# A minibinder against a bacterial metal-binding protein

A methionine, one of three along a single loop, marks this site on a bacterial metal-binding protein. Several cysteines lie nearby, and an arginine follows further along the loop. The binder is a 67-residue miniprotein. Every structure and binding change described here is computed, and none is measured.

Target sequence: MFLRFIRQAGAATLLALPLAASAAQPVIEVYKTEYCGCCKEWIKHLEANGFQVKAQNVANPSDYREKFGIPAEYGSCHTGRVGGYAVEGHVPAADIKRMLAEKPKARGLAVPGMPMGSPGMEGARKDPYEVLLVKDGGKTSVYKRYE

Starting binder sequence: RKKRYIYFMEYYRDGKLWGEMEITKKQFKKAKKNASKKYYKKYKKGFKKAYDDDDSYYIAYYREVED

Modelled complex:
């Protein structure tokens, strides 16, 4: 009598998959110059982590950074927008996901510059960098530190 | 009329442009100060700084803005 030992693992997998597929994901809008190689690699990183990305080639990404309230000292080669938040520079997808889940009172996240070893800047060299939470008023705190 | 400048950084990897961004005047001055120590080359409105690894370098420069 083996009827008492029927265990079906597939039901849990199916339930998880439909819930993930039914959730509306905010699209990440990305403003970059046409020839930005590291921007394209950052977009690939986001897509590999489940984001949909709408990229626009613009002459001056910094105009969008300013529009979204990120101070110039935290600027990078591209500006993103998702869920009402700014995402300036090479921000790891995991930190964007955490921000969208926690919904902090902030303008968004920034990784100033193009730090070696950040997403889209992979290579032999890795420099430490920080993801900054940009608060109302433009002040920042460290959201995540990478070494 | 007051002249304004915008500042840029272009990062090169393996001889190819990899990233480019507008930078602040403060960032330009800091990069220039750091570059003056080693692997520095001056241009008319900027400079080049080579890294001692991976054959990578950046060029920082500025242009006058017309208003």
């Amino acid at each position: 009598m083996f009827l008492r030992f029927i265990r079906q693992a597939g039901a849990a997998t199916l339930l998880a998959l439909p819930l993930a597929a039914s959730a509306a994901q905010p699209v990440i809008e990305v403003y970059k110059t046409e020839y930005c190689g590291c921007c394209k690699e950052w977009i690939k990183h986001l897509e590999a982590n489940g984001f949909q990305v709408k990229a626009q080639n613009v002459a001056n990404p910094s105009d969008y950074r300013e529009k979204f309230g990120i101070p110039a000292e935290y600027g990078s080669c591209h500006t993103g927008r998702v869920g009402g938040y700014a995402v300036e520079g090479h921000v790891p997808a995991a930190d964007i996901k955490r921000m969208l889940a926690e919904k902090p009172k902030a303008r968004g996240l920034a990784v100033p510059g193009m730090p070696m070893g950040s997403p889209g800047m992979e290579g032999a060299r890795k420099d430490p960098y920080e993801v900054l939470l940009v608060k109302d008023g433009g002040k920042t705190s460290v959201y995540k530190r990478y070494e | 009329r007051k002249k304004r400048y915008i500042y840029f950084m272009e990062y090169y990897r393996d001889g190819k442009l990899w990233g480019e961004m507008e930078i602040t005047k403060k960032q330009f001055k800091k990069a220039k100060k750091n570059a003056s120590k080693k692997y520095y080359k001056k241009y008319k409105k900027g400079f080049k700084k080579a890294y001692d690894d991976d054959d990578s370098y950046y060029i920082a420069y500025y242009r006058e803005v017309e208003d």

At the start, the binder's Tyr11 rests against target Met116 and Met121, while its Trp18 pairs backbone to backbone with target Gly37 and Cys38. Its Met21 nestles among target Ser76, Cys77, Gly113 and Met114, and its Asp53 forms a salt bridge with target Arg125.

All mutations are in the binder. Each mutant is built on and compared with the working design, the best so far, and its mutations are discarded unless it takes over that role.

## The first two strands and their surroundings

Does methionine in place of Arg13, with tyrosine in place of Gln27 and glutamate in place of Tyr51, hurt binding?

Prediction: Yes, it hurts binding. Arg13 and Gln27 hydrogen-bond to the backbone of target Glu122 and Glu73 respectively, and neither replacement keeps its bond. Glu51 only grazes target Arg125, and Asp53 loses its salt bridge. The missing polar links probably account for the decline.

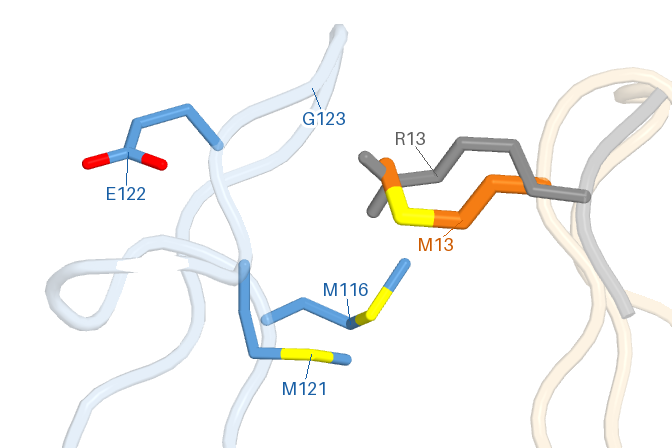
Methionine in place of Arg13 near target Met121 and Glu122, with the old side chain gray, the new one orange and target residues blue. Each close-up shows one of several predicted models, with close polar atoms joined by dashes; the text follows the consensus of the predictions, so the two can differ.

What happens to binding with isoleucine in place of Trp18, threonine in place of Glu22 and aspartate in place of Tyr51?

Prediction: Binding is impaired. The smaller Ile18 keeps the pairing with target Cys38 and contact with Met121, but loses the ring's reach to target Gly37, Glu41 and Gly120. Thr22 drops the hydrogen bond to target Ser62. Asp51 leans on target Arg125, while Asp53's salt bridge and Glu20's bond to target Thr33 disappear.

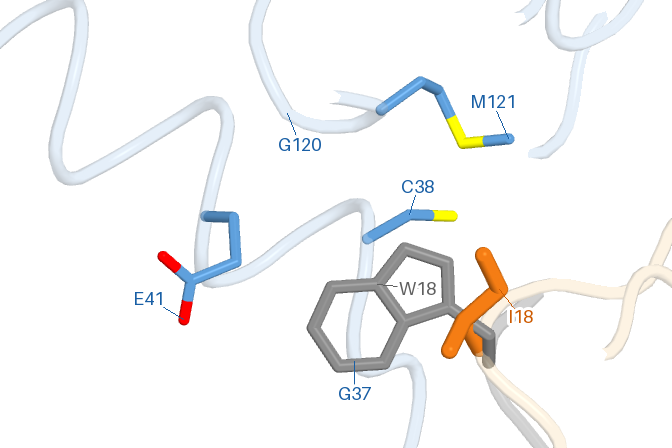
Isoleucine in place of Trp18, near target Gly37, Cys38 and Met121.

How would glycine in place of Arg13, valine in place of Glu20 and lysine in place of Glu22 change engagement with the target?

Prediction: Engagement weakens sharply, and the binder has no reliable placement. The original residues hydrogen-bond to target Glu122, Thr33 and Ser62. Glycine and valine have no side-chain groups for such bonds, and lysine reverses a charge.

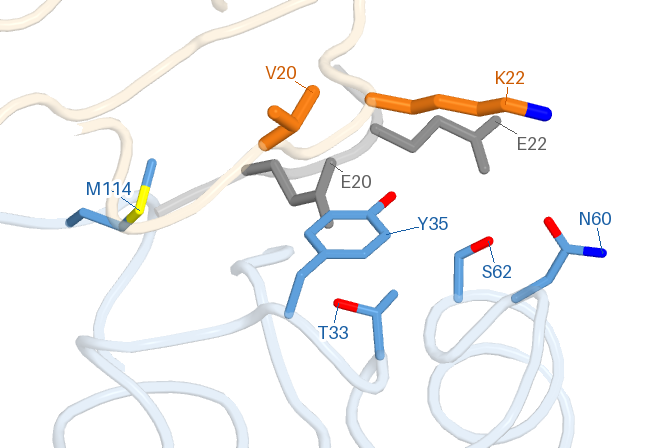
Valine and lysine in place of Glu20 and Glu22, near target Thr33 and Ser62.

Does the binder gain or lose affinity with lysine in place of both Tyr11 and Glu20, and aspartate in place of Glu22?

Prediction: It gains affinity and becomes the working design. Lys11 trades the ring's contacts with target Met116 and Met121 for contact with Met114 and a hydrogen bond to its backbone. Asp54 gains a bond to the backbone of target Arg125. Lys20 and Asp22 give up the bonds to target Thr33 and Ser62, which therefore seem dispensable.

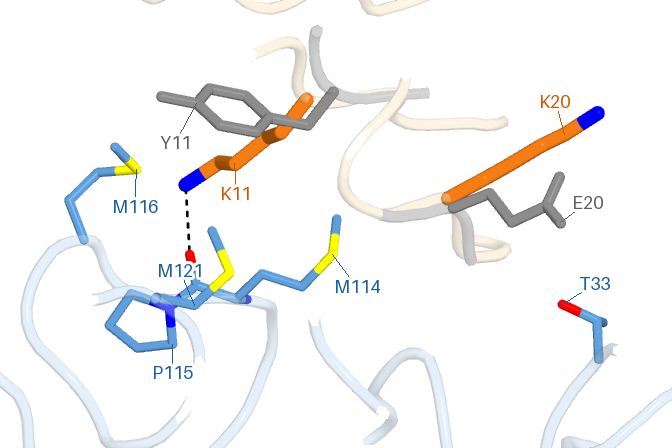
Lysine in place of Tyr11 and Glu20, near target Thr33, Met114 and Met116.

Does binding suffer with glutamine in place of Lys11, threonine in place of Asp22 and alanine in place of Ser56?

Prediction: Yes, it suffers. Gln11 keeps the bond to target Met114 and adds contact with Met121, while positions 22 and 56 remain marginal. The likelier cost lies elsewhere, as Asp53 and Asp54 both release target Arg125.

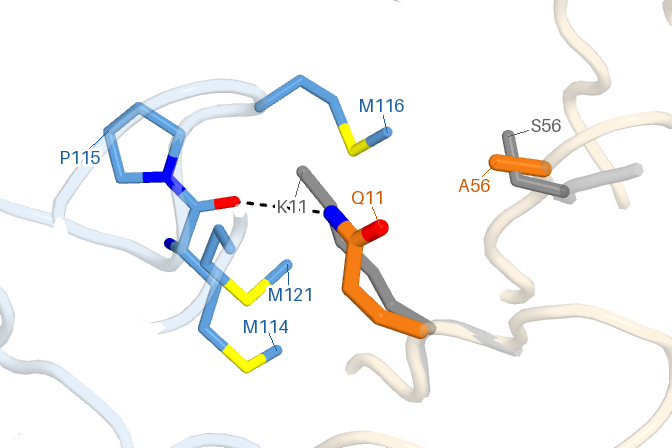
Glutamine in place of Lys11 and alanine in place of Ser56, near target Met114 and Met116.

What do valine in place of Lys11, proline in place of Met21 and isoleucine in place of Gln27 do to binding?

Prediction: They impair it severely, leaving the complex unresolved. Valine and isoleucine cannot supply the side-chain bonds to target Met114 and Glu73. Proline removes the long side chain beside target Cys77 and may also distort the binder's strand.

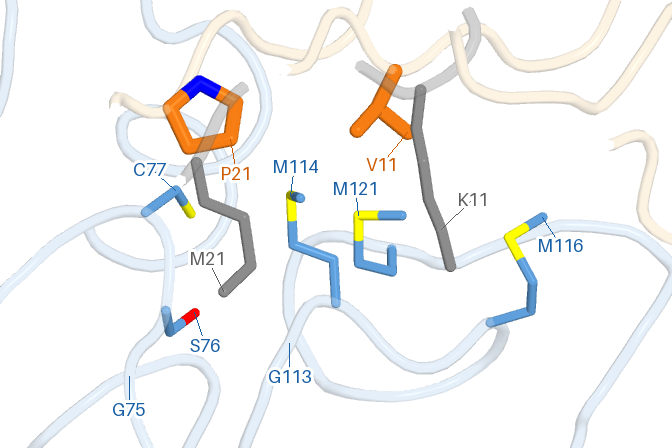
Proline in place of Met21 and valine in place of Lys11, near target Cys77 and Met114.

How would engagement change with phenylalanine in place of Lys11, glutamine in place of Trp18 and threonine in place of Met21?

Prediction: It weakens greatly, with no dependable binding position. Lys11's bond to target Met114 is no longer possible, and the large side chains against target Cys38 and Cys77 become smaller and more polar. Lost nonpolar contact is a plausible cause.

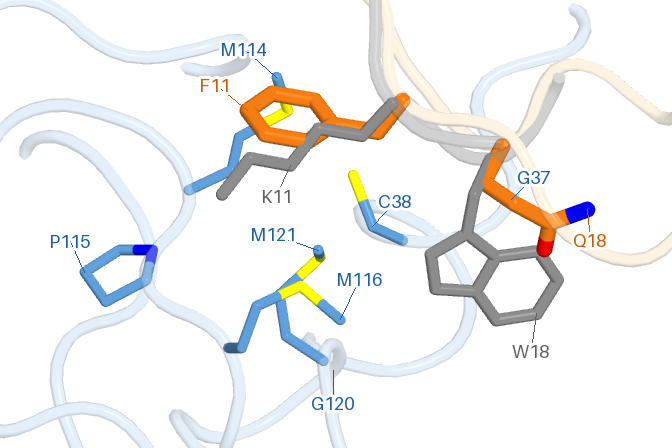
Glutamine in place of Trp18 and phenylalanine in place of Lys11, overlaid on the earlier pose near target Cys38 and Met114.

## The edges of the site and the methionine loop

Is affinity gained or lost with tryptophan in place of Lys11, phenylalanine in place of Tyr51 and glutamate in place of Asp53?

Prediction: Affinity is lost. Phe51 and Glu53 preserve their predecessors' contacts with target Arg125, including the salt bridge. Trp11 lies against target Met114 and Met116 but lacks lysine's hydrogen bond, and Asp54's bond to the target also goes. The added bulk apparently does not compensate.

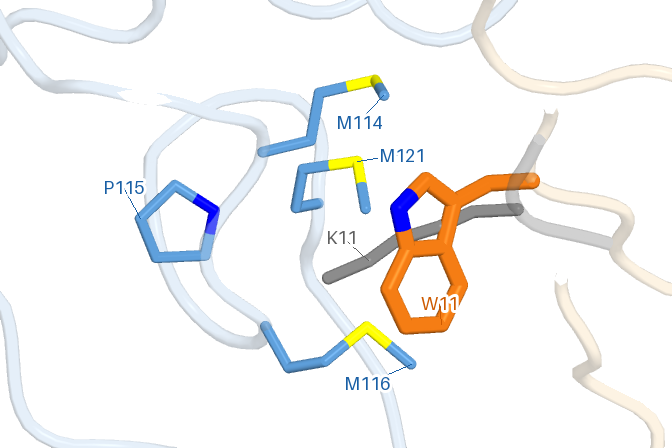
Tryptophan in place of Lys11, near target Met114 and Met116.

Does leucine in place of both Thr24 and Gln27, with glycine in place of Ser56, hurt binding?

Prediction: Yes, binding declines. Leu24 extends threonine's contact from target Ala72 to Glu73, but Leu27 cannot bond to that glutamate's backbone. Gly56 loses a faint contact with target Met116, and Asp54 lets go of target Arg125. Nonpolar contact seems a poor exchange for these bonds.

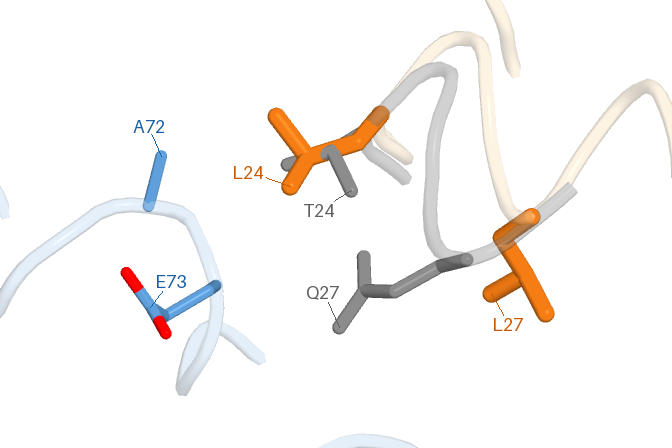
Leucine in place of Thr24 and Gln27, near target Ala72 and Glu73.

What is the effect on binding of threonine in place of Lys11, tryptophan in place of Arg13 and phenylalanine in place of Gly19?

Prediction: Binding is badly impaired, and no trustworthy arrangement emerges. The mutations remove long side chains that bond to the backbone of target Met114, Met121 and Glu122. Gly19 sits close to target Cys38 and Met114, where a ring may not fit.

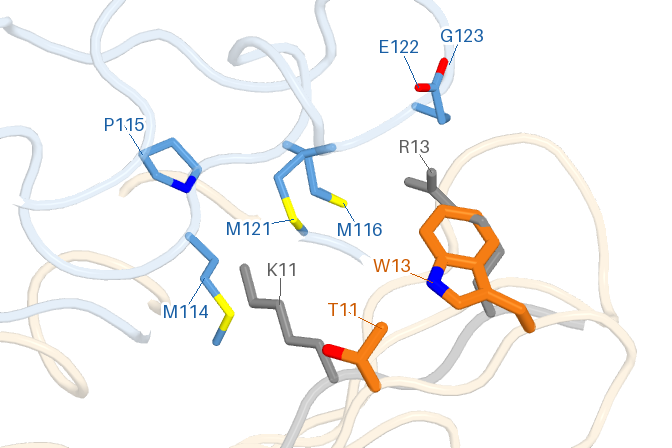
Tryptophan in place of Arg13 and threonine in place of Lys11, near target Met114, Met121 and Glu122.

How would leucine in place of Gln27, valine in place of Asp53 and asparagine in place of Asp54 alter engagement?

Prediction: Engagement falls steeply, and the binder's position becomes uncertain. Leucine forfeits the bond to target Glu73, while the other mutations remove negative charges from the residues holding target Arg125. Loosening both regions together may be too much.

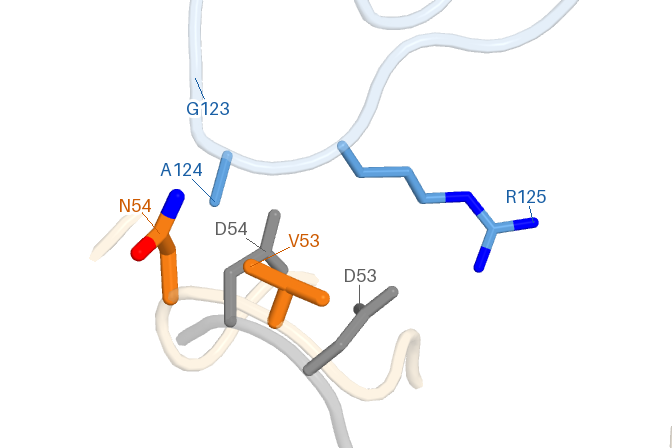
Valine and asparagine in place of Asp53 and Asp54, near target Arg125.

Does affinity rise or fall with leucine in place of Arg13, tyrosine in place of Trp18 and phenylalanine in place of Asp54?

Prediction: It falls substantially. Leu13 touches target Met116 and Met121 but loses arginine's backbone bonds. Tyr18 retains target Cys38 and Met121 while losing Gly37, Glu41 and Gly120, so a smaller ring seems an incomplete substitute. Phe54 finds no lasting partner, and Asp53's salt bridge breaks.

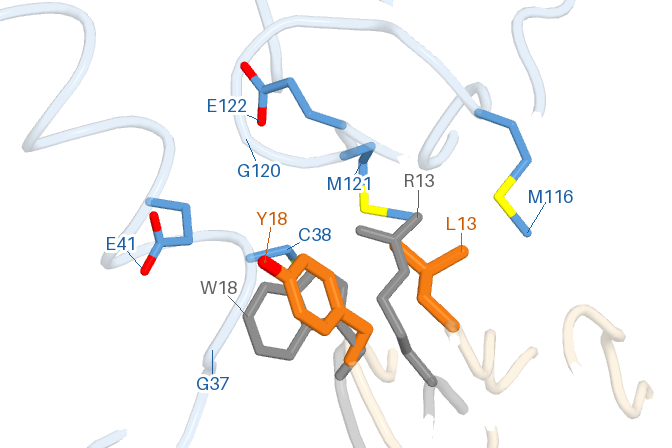
Tyrosine in place of Trp18 and leucine in place of Arg13, near target Cys38, Met121 and Glu122.

Is binding hurt by leucine in place of Lys11, phenylalanine in place of Arg13 and tryptophan in place of Gln27?

Prediction: Yes, severely, and no convincing complex forms. Flexible polar side chains that bond to the backbone of target Met114, Met121, Glu122 and Glu73 all become hydrophobic. Despite its methionines, the site seems to need partners for its backbone too.

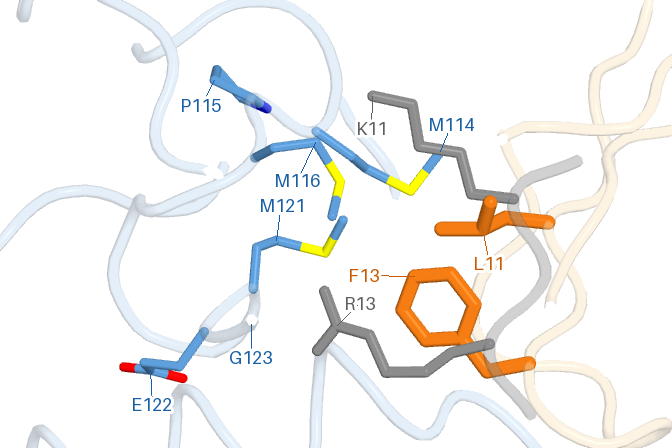
Leucine in place of Lys11 and phenylalanine in place of Arg13, near target Met114 and Glu122.

What do tyrosine in place of Lys11, aspartate in place of Tyr51 and histidine in place of Asp54 do to binding?

Prediction: They enhance it greatly, and this mutant becomes the working design. Tyr11 gives up lysine's hydrogen bond but spans target Met114, Met116 and Met121. Where Tyr51 rested against target Arg125, Asp51 bonds to the backbone of Ala124 and Arg125 and touches Met116 and Gly123. A short carboxylate suits backbone NH groups, which may explain the fit.

The binder's Tyr58 gains a bond to the backbone of target Met114, while its Ala50 and Asp53 meet target Met116 and Ala124 respectively. These gains apparently outweigh the loss of Asp53's salt bridge, Asp54's bond and Trp18's hold on target Gly120 and Met121. His54 makes no lasting contact. Tyr11 and Asp51 have each appeared in lower-ranked designs, so the credit belongs to the combination.

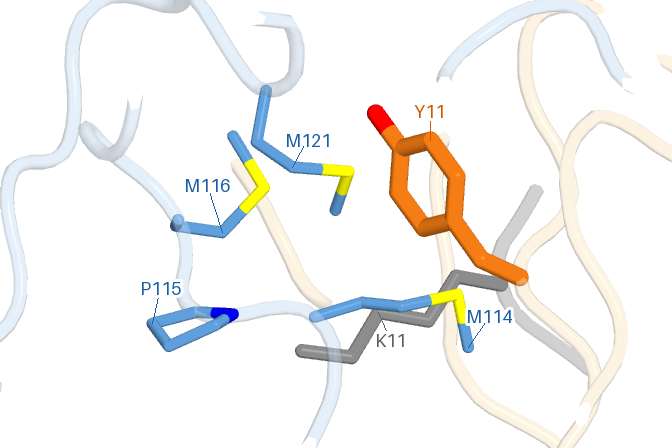
Tyrosine in place of Lys11, near target Met114, Met116 and Met121.

## The fourth strand and neighboring positions

How would isoleucine in place of Trp18, tyrosine in place of Ala50 and glutamate in place of Tyr58 change engagement?

Prediction: It weakens markedly. Ile18 touches target Met121 but loses Gly37, and Tyr50 loses alanine's contact with target Met116. Glu58 swaps tyrosine's hold on the methionines for a salt bridge to target Arg125, unfavorably close to the negative target Asp127. Asp51 also loses much of its grip.

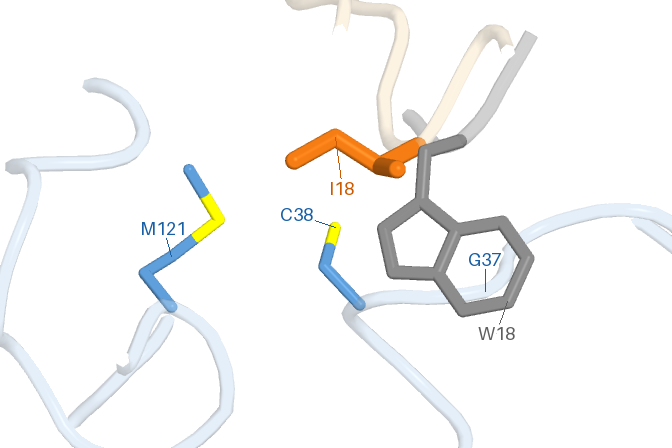
Isoleucine in place of Trp18, near target Gly37, Cys38 and Met121.

Does the binder gain or lose affinity with isoleucine in place of Trp18, methionine in place of Gln27 and tyrosine in place of Ala50?

Prediction: It loses a great deal and cannot be placed reliably, even with Tyr58 intact. The ring against target Gly37 and Cys38 is gone, methionine cannot replace glutamine's bond to target Glu73, and tyrosine may be too large beside target Met116.

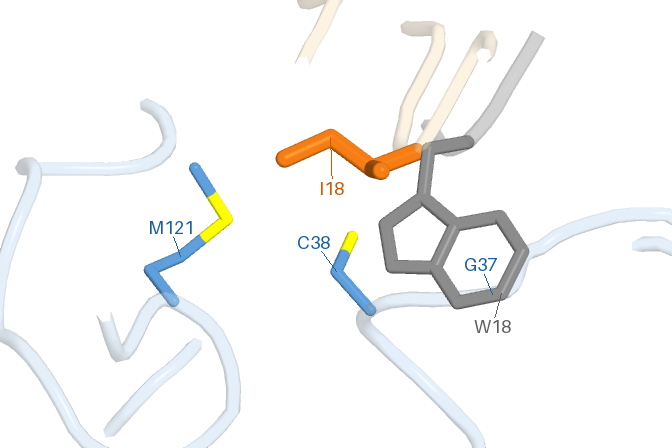
Isoleucine in place of Trp18, beside target Gly37 and Cys38.

Does glutamate in place of Arg1, with tyrosine in place of Ala50 and methionine in place of Tyr58, hurt binding?

Prediction: Yes, considerably. Position 1 has no stable contact either way, which points to the other mutations. Neither Tyr50 nor Met58 holds target Met116, and methionine lacks the hydroxyl for bonding to the loop's backbone. Asp51 slips from target Met116, Gly123 and Ala124, while Asp22 adds contact with target Ser62.

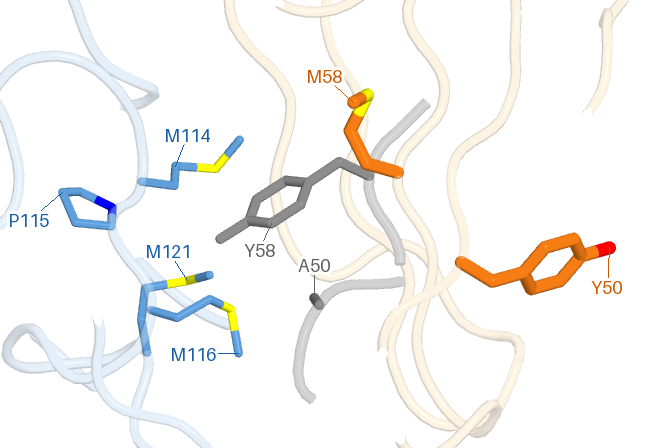
Methionine in place of Tyr58 and tyrosine in place of Ala50, near target Met114 and Met116.

What happens to binding with arginine in place of both Gly19 and Met21, and lysine in place of Tyr58?

Prediction: It is strongly impaired, with no settled binding geometry. Long, positive side chains replace a glycine near target Cys36 and Cys38, a methionine against target Cys77 and a ring against target Met116. Crowding and buried charge are both plausible causes.

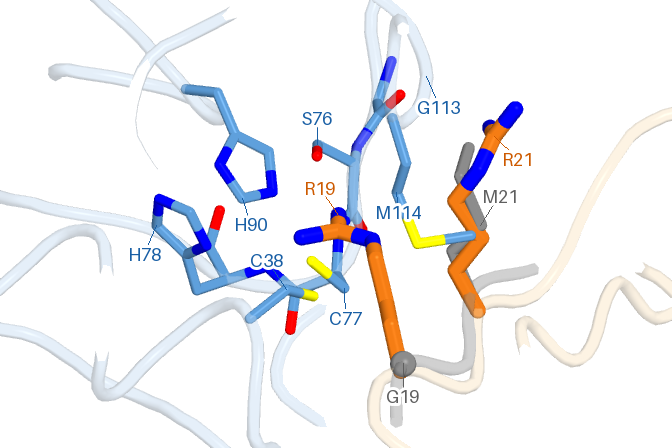
Arginine in place of Met21 and Gly19, overlaid on the earlier pose near target Cys38, Cys77 and Met114.

How would asparagine in place of Arg13, serine in place of Ala50 and arginine in place of Tyr58 affect engagement?

Prediction: Engagement drops sharply. Asn13 seems too short to reach target Glu122, and neither Ser50 nor Arg58 keeps hold of target Met116. Asp51 loses its bonds to target Ala124 and Arg125, though Asp22 gains contact with target Ser62. Polarity alone appears insufficient without the right reach and shape.

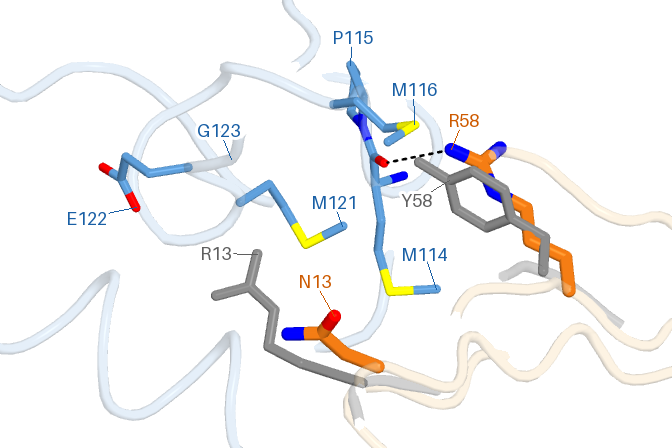
Arginine in place of Tyr58 and asparagine in place of Arg13, near target Met116 and Glu122.

## What the target wants

The best design overall carries Lys20, Asp22, Asp51 and His54, with position 11 back to its original tyrosine. It is predicted to bind far better than the start, through a confidently modelled interface.

Final binder sequence: RKKRYIYFMEYYRDGKLWGKMDITKKQFKKAKKNASKKYYKKYKKGFKKADDDHDSYYIAYYREVED

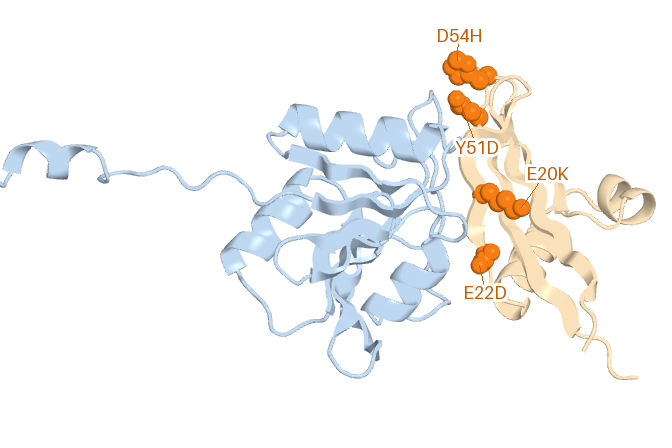
The final complex, with the target pale blue, the binder pale orange and side chains that differ from the start as orange spheres.

Because mutations always come in groups, preferences at single positions are inferences. The predictions favor tyrosines at binder positions 11 and 58 against the target's methionine loop, with Tyr58 also bonding to its backbone. Alongside these, they favor a small Ala50 beside target Met116 and a short, acidic Asp51 at the backbone of target Ala124 and Arg125. The binder's second strand does best with a broad Trp18 against target Gly37 and Cys38, a tiny Gly19 and a flexible, nonpolar Met21 beside target Cys77. Arg13 and Gln27 supply polar reach to the backbone of target Glu122 and Glu73.

The predictions disfavor hydrophobic replacements at 13 and 27, smaller side chains at 18, bulk at 19 and 50, and charge at 21 or 58. A salt bridge to target Arg125 appears optional, and the best design even tolerates its own Lys48 near that positive charge. Close nonpolar contact combined with hydrogen bonds to the target's backbone appears to matter more.